Q: The target is a bacterial polymerase beta nucleotidyltransferase domain-containing protein: MTRQNIKQIAERYKLALIGNNIPVNAIYLFGSYAKGSPRPGSDIDFCVVSNIFGKDDFKEMVIINQIAKRVAPEIEAFPIAEKELKNRSNPFIKEALRTGERLL

The starting nanobody, numbered sequentially, is: QVQLQESGGGLVQAGGSLRLSCAASAALSDIDVMGWYRQAPGKERAAAAAARRRHSAGAADSVKGRFTISRDNAKNTVYLQMNSLKPEDTAVYYCAAFVDVDDPPIYWGQGTQVTVSS

A: All structures and outcomes here come from computer prediction, with no laboratory measurement.

Q: In the binder's CDR2, histidine 55 goes to glycine, serine 56 to glycine and alanine 57 to tyrosine. His55 grazes the target's Asp43 and Glu76; the others have no stable partner. Is binding predicted to suffer?

A: No, it improves, and this design becomes the template, the best so far. The binder shifts: Tyr57 makes a backbone hydrogen bond to the target's Asn90, and Arg54 settles against the target's Asp43 and Glu76. The flexible glycines may help the loop reseat, but no single swap can be credited.

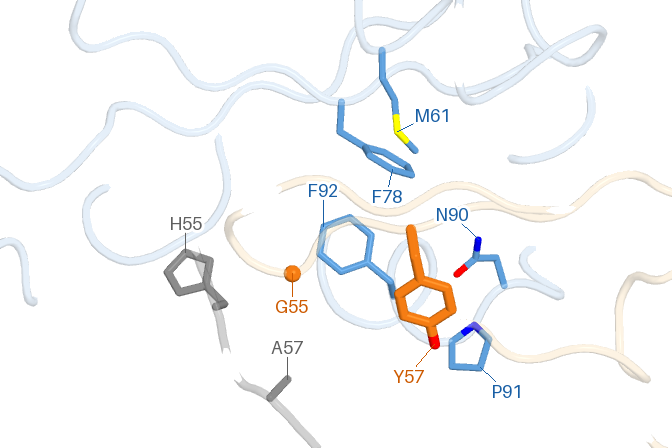
Alanine 57 to tyrosine and histidine 55 to glycine near the target's Asn90 and Phe92, with the old binder overlaid on the new pose, old side chains gray, new ones orange and target residues blue. Each close-up shows one of several predicted models, with close polar atoms joined by dashes; the text goes by what most predictions agree on, which may be fewer bonds.

Q: CDR3's alanine 97, which brushes the target's Phe58, goes to valine. Which ranks higher in predicted binding, this design or the template?

A: The template, by far. Val97 still only brushes Phe58, while the binder's Phe98 loses its packing there. The branched side chain may displace its neighbour.

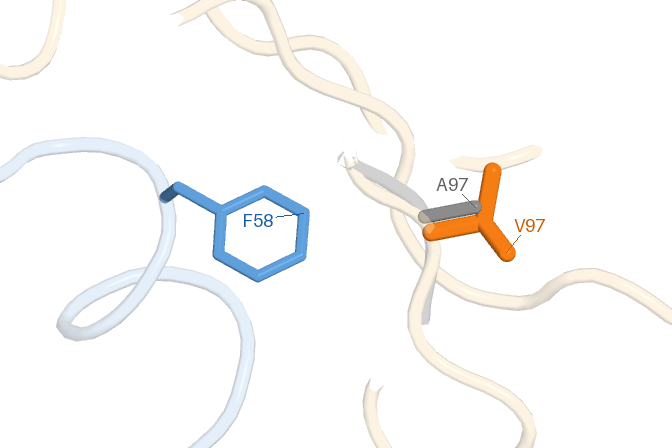
Alanine 97 to valine beside the target's Phe58.

Q: Next are valine 33 to phenylalanine in CDR1, arginine 54 to histidine and phenylalanine 98 to leucine. Val33 rests on the target's Phe58, Met61 and Val62, Arg54 forms salt bridges with Asp43 and Glu76, and Phe98 lies against Phe58, Val62 and Gln66. True or false: predicted binding changes very little.

A: False; it deteriorates sharply, and no reliable pose emerges. Crowding at 33, lost charge or altered packing at 98 could each contribute.

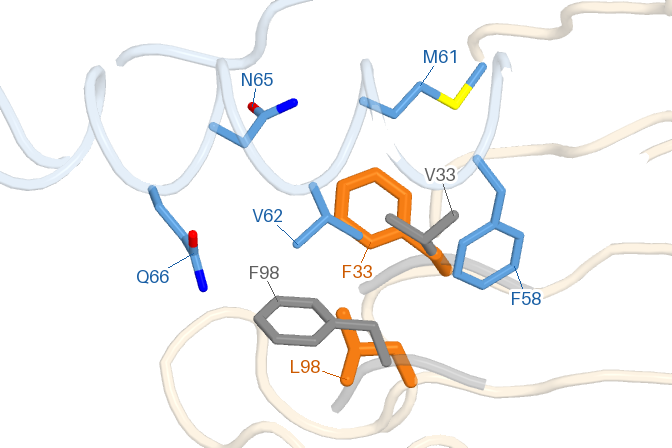
Valine 33 to phenylalanine and phenylalanine 98 to leucine near the target's Phe58, Met61 and Val62.

Q: Does arginine 54 to valine alone, replacing the partner of the target's Asp43 and Glu76, bring stronger predicted binding?

A: No, it weakens greatly, leaving the pose uncertain. Valine cannot form salt bridges, which this template may depend on.

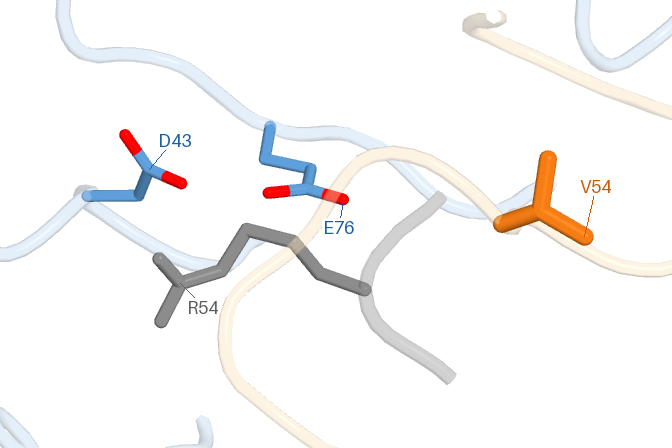
Arginine 54 to valine, overlaid on the earlier pose, by the target's Asp43 and Glu76.

Q: Aspartate 32, in CDR1 with no lasting contact, goes to threonine, and phenylalanine 98, on the target's Phe58, Val62 and Gln66, goes to serine. Is the predicted binding stronger or weaker?

A: Weaker. Thr32 finds no partner, and Ser98 keeps only Phe58. Reduced coverage of the target's helix is a plausible cause, though the swaps are not separated.

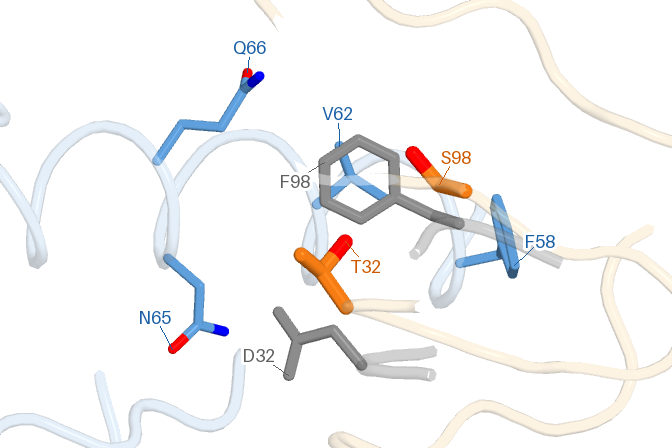
Phenylalanine 98 to serine and aspartate 32 to threonine near the target's Phe58, Val62 and Gln66.

Q: Does phenylalanine 98 to methionine, at those same helix contacts, impair predicted binding?

A: Yes, severely, and the binder cannot be placed with confidence. Methionine is hydrophobic too, so the flat, rigid ring may matter. The contacts don't explain why the serine design suffers less.

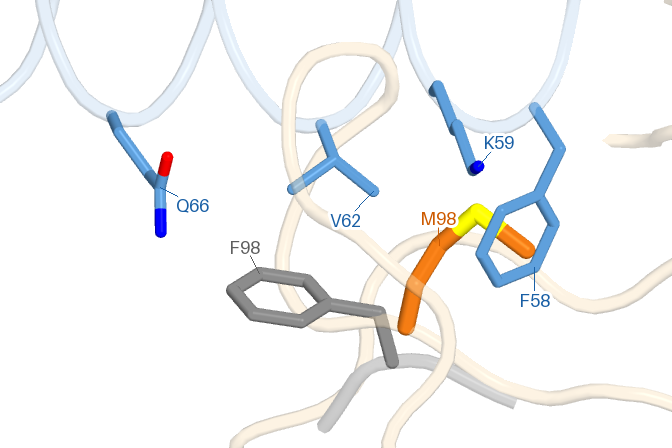
Phenylalanine 98 to methionine, overlaid on the earlier pose, by the target's Phe58, Val62 and Gln66.

Q: CDR2's arginine 52, which lies on the target's Glu76 and Phe78 and pairs with Glu76's charge, goes to threonine. How does that rank against the template?

A: The variant is predicted to bind more strongly and becomes the template. Thr52 packs against Met61 and Glu76 and hydrogen-bonds to the latter. The binder's Arg53 gains a salt bridge to Glu76, and Arg54 gains one to the target's Asp45. A shorter side chain probably lets these neighbours reach the acidic patch.

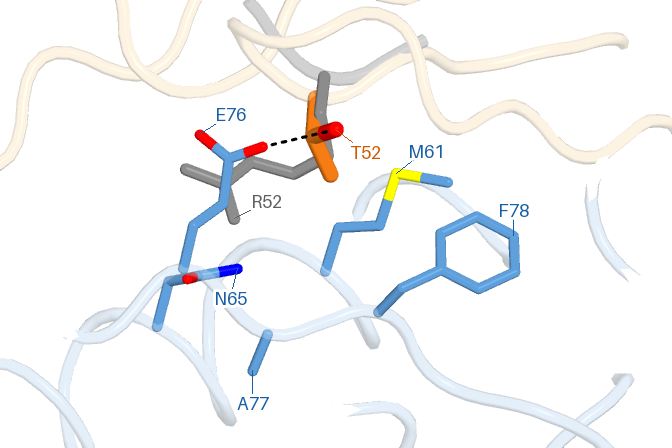
Arginine 52 to threonine near the target's Met61, Glu76 and Phe78.

Q: Arginine 54 goes to tryptophan and glycine 56 to glutamate. Arg54 engages the target's Asp43, Asp45 and Glu76, while Gly56 skims Met61, Phe78 and Phe92. True or false: predicted binding hardly changes.

A: False; it falls steeply, with no dependable pose. Either a bulky ring among acids or a charge beside hydrophobic residues could be responsible.

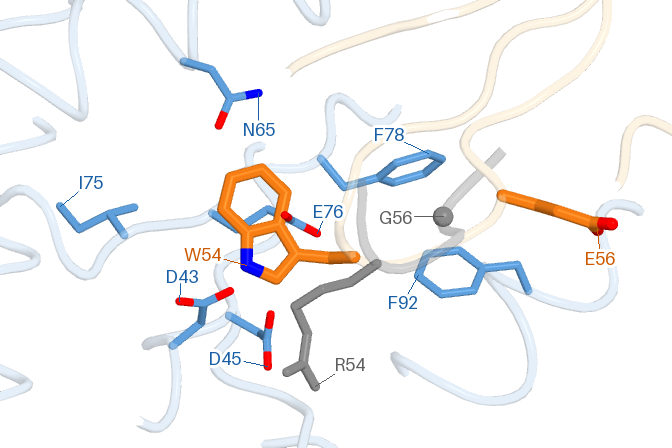
Arginine 54 to tryptophan and glycine 56 to glutamate, overlaid on the earlier pose, near the target's Asp43, Glu76 and Phe92.

Q: Does glycine 35 to leucine, at a CDR1 position just touching the target's Phe58, strengthen predicted binding?

A: No, it is much weaker, and the pose is unresolved. Leucine probably fills space that Phe58 needs.

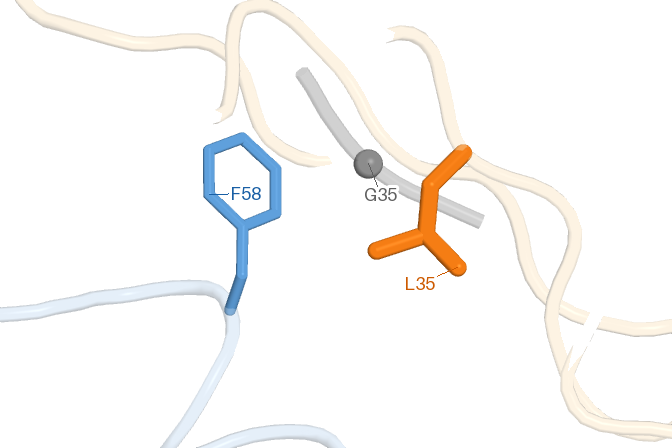
Glycine 35 to leucine beside the target's Phe58.

Q: Tyrosine 57 goes to glutamate and phenylalanine 98 to leucine. Tyr57 bonds to the target's Asn90 and leans on Phe92; Phe98 now covers Val62 and Gln66. Stronger or weaker in the prediction?

A: Much weaker. Glu57 keeps the backbone bond but loses Phe92, and Leu98 trades Gln66 for Phe58. Losing either aromatic ring may be the cost.

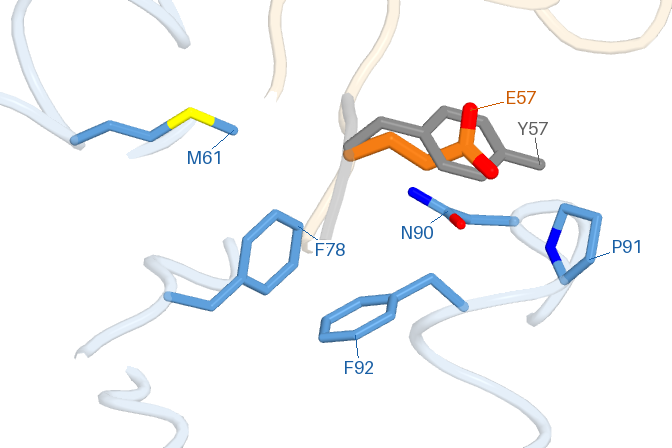
Tyrosine 57 to glutamate near the target's Asn90 and Phe92.

Q: Does arginine 54 to lysine, facing the target's Asp43, Asp45 and Glu76, impair predicted binding?

A: No, binding is left about intact, and the template stays. Lys54 keeps the Asp43 salt bridge and the backbone hydrogen bond to Glu76, so the lost Asp45 bridge seems dispensable.

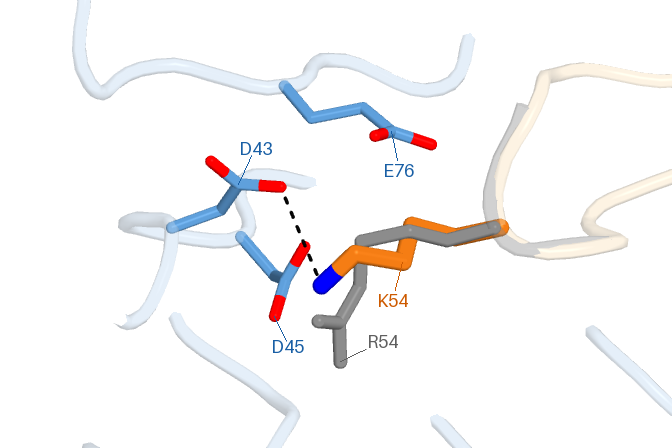
Arginine 54 to lysine by the target's Asp43, Asp45 and Glu76.

Q: Valine 33, on the target's Phe58, Met61 and Val62, goes to isoleucine, and tyrosine 57, at Asn90 and Phe92, goes to threonine. Which is predicted to bind more strongly, variant or template?

A: The template, by a wide margin; the variant has no trustworthy pose. Isoleucine may overfill a snug site, or threonine may leave Phe92 uncovered.

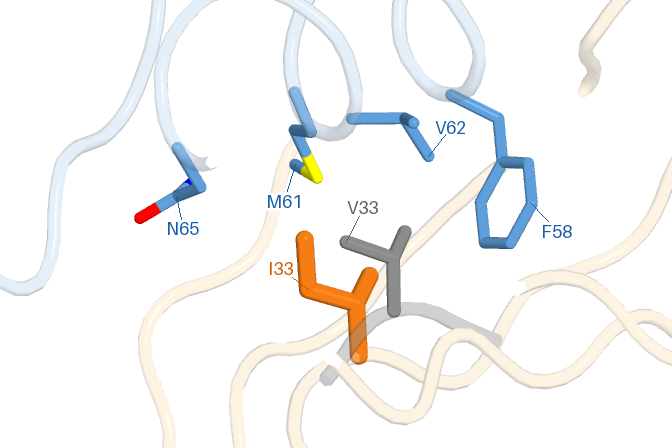
Valine 33 to isoleucine near the target's Phe58, Met61 and Val62.

Q: Now come threonine 52 to valine, glycine 58 to arginine and alanine 96 to proline. Thr52 hydrogen-bonds to the target's Glu76, Gly58 in CDR2 grazes Asp57, Met61, Phe78 and Asn90, and Ala96 in CDR3 meets Phe58. True or false: predicted binding is much the same.

A: False; it deteriorates badly. Arg58 gains salt bridges to Asp57 and Glu84, and Pro96 still meets Phe58, but Val52 lacks the hydrogen bond. The binder's Ala47 and Ala50 also lose the target's Asp56 and Asp57, so the new contacts may come at the expense of overall fit.

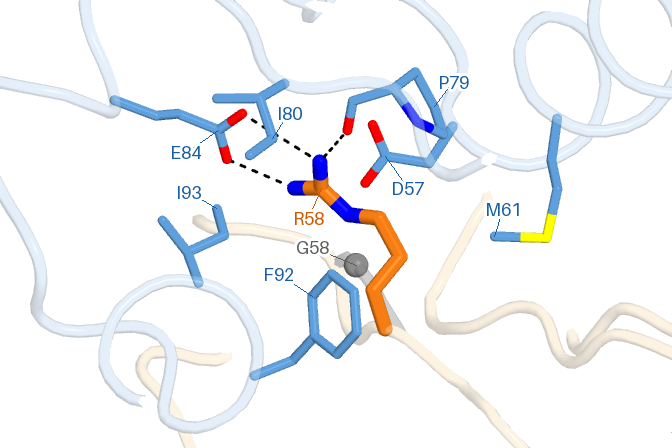
Glycine 58 to arginine near the target's Asp57, Glu84 and Phe92.

Q: Aspartate 32, now in a salt bridge with the target's Lys69, goes to glutamate, and glycine 58, lightly touching Asp57 and its surroundings, goes to alanine. Does stronger predicted binding result?

A: Yes, and this becomes the template. Ala58 packs against Asp57, although Glu32 only grazes Lys69 and the binder's Ala59 loses a backbone hydrogen bond to Asp57. The added methyl may fill a small gap, but neither swap is isolated.

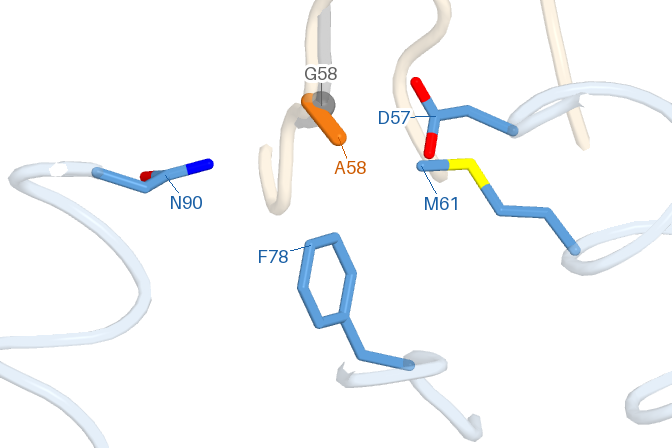
Glycine 58 to alanine near the target's Asp57 and Met61.

Q: Arginine 54, on the target's Asp43, Asp45 and Glu76, goes to valine, and CDR3's isoleucine 106, on Phe58, goes to leucine. Is this a stronger or weaker predicted binder?

A: Far weaker. Val54 retains only packing on Glu76, and Leu106 still contacts Phe58. The cause could be lost charge or a changed shape at 106.

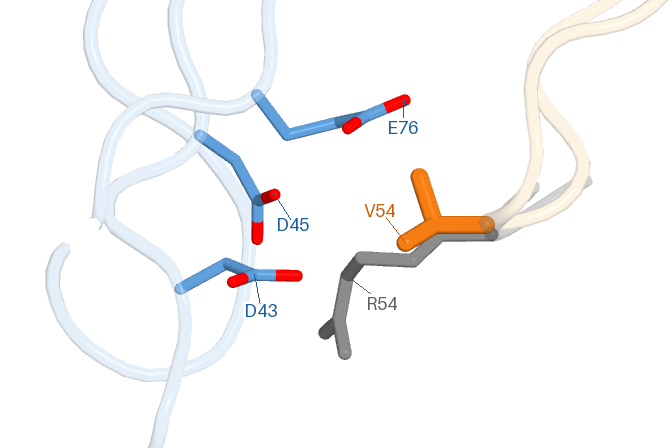
Arginine 54 to valine by the target's Asp43, Asp45 and Glu76.

Q: Arginine 53, near the target's like-charged Lys69, goes to tyrosine, and tyrosine 57, at Asn90 and Phe92, goes to asparagine. Is predicted binding impaired?

A: Yes, heavily, with no credible pose. Any relief of repulsion may be outweighed by bulk at 53 or the missing ring at 57.

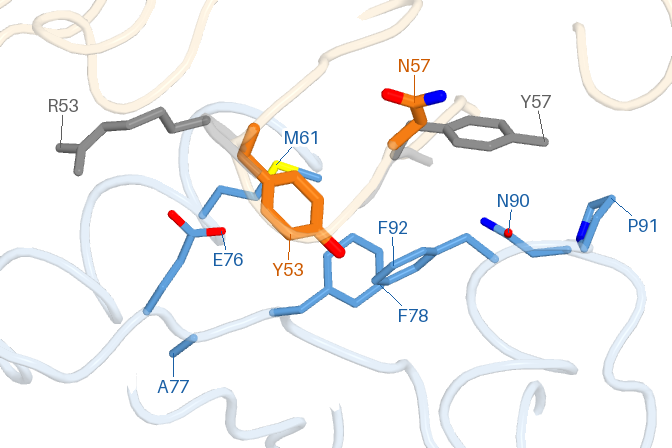
Arginine 53 to tyrosine and tyrosine 57 to asparagine, overlaid on the earlier pose, near the target's Glu76, Asn90 and Phe92.

Q: Rank arginine 54 to valine alone against the current template, where Arg54 still engages the target's Asp43, Asp45 and Glu76. Which binds more strongly in the prediction?

A: Neither; they look equivalent, and the template stays. Val54 keeps only Glu76 packing, and Thr52 loses its hydrogen bond. The charge at 54 therefore seems dispensable here, unlike in the earlier template, for reasons the contacts don't reveal. This also implicates isoleucine 106 to leucine, alone or in combination, in that pair's decline.

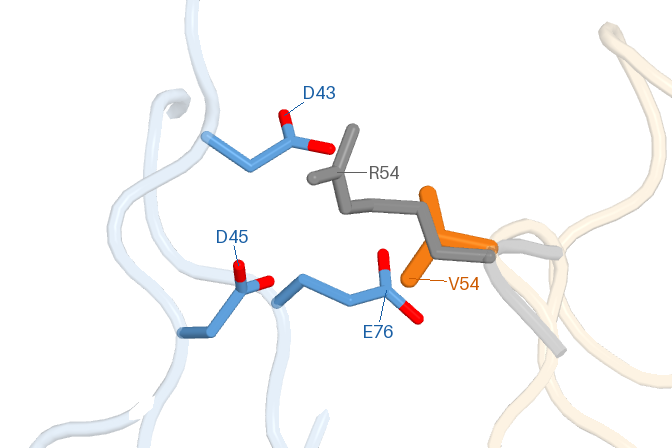
Arginine 54 to valine near the target's Asp43, Asp45 and Glu76.

Q: Which design is best overall?

A: The one carrying Glu32, Thr52, Gly55, Gly56, Tyr57 and Ala58, with a confidently modelled interface and far better predicted binding than the start: QVQLQESGGGLVQAGGSLRLSCAASAALSDIEVMGWYRQAPGKERAAAAAATRRGGYAAADSVKGRFTISRDNAKNTVYLQMNSLKPEDTAVYYCAAFVDVDDPPIYWGQGTQVTVSS

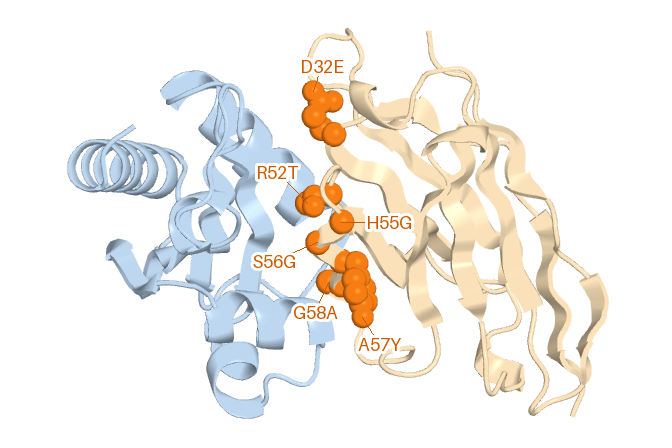
The whole final complex, with the target pale blue, the binder pale orange and side chains that differ from the start as orange spheres.

Q: What does this target want from a binder?

A: The predictions favor a close hydrophobic fit along the target's helix bearing Phe58, Met61 and Val62, supplied by the binder's Val33, Ala50, Ala96, Phe98 and Ile106, with framework Tyr37 hydrogen-bonding to the target's Asp56. In CDR2 they favor a short hydrogen-bonding residue at 52 facing the target's Glu76, glycines at 55 and 56, tyrosine at 57 against Phe92, and alanine at 58, though the evidence for 55 to 58 comes from combined swaps. Arginine or lysine at 54 suits the target's acidic patch, but its importance depends on the template.

They disfavor enlarging the binder's Gly35 or Ala97 and replacing Phe98. Less certainly, they disfavor enlarging Val33, reshaping Ile106 or removing the ring at 57.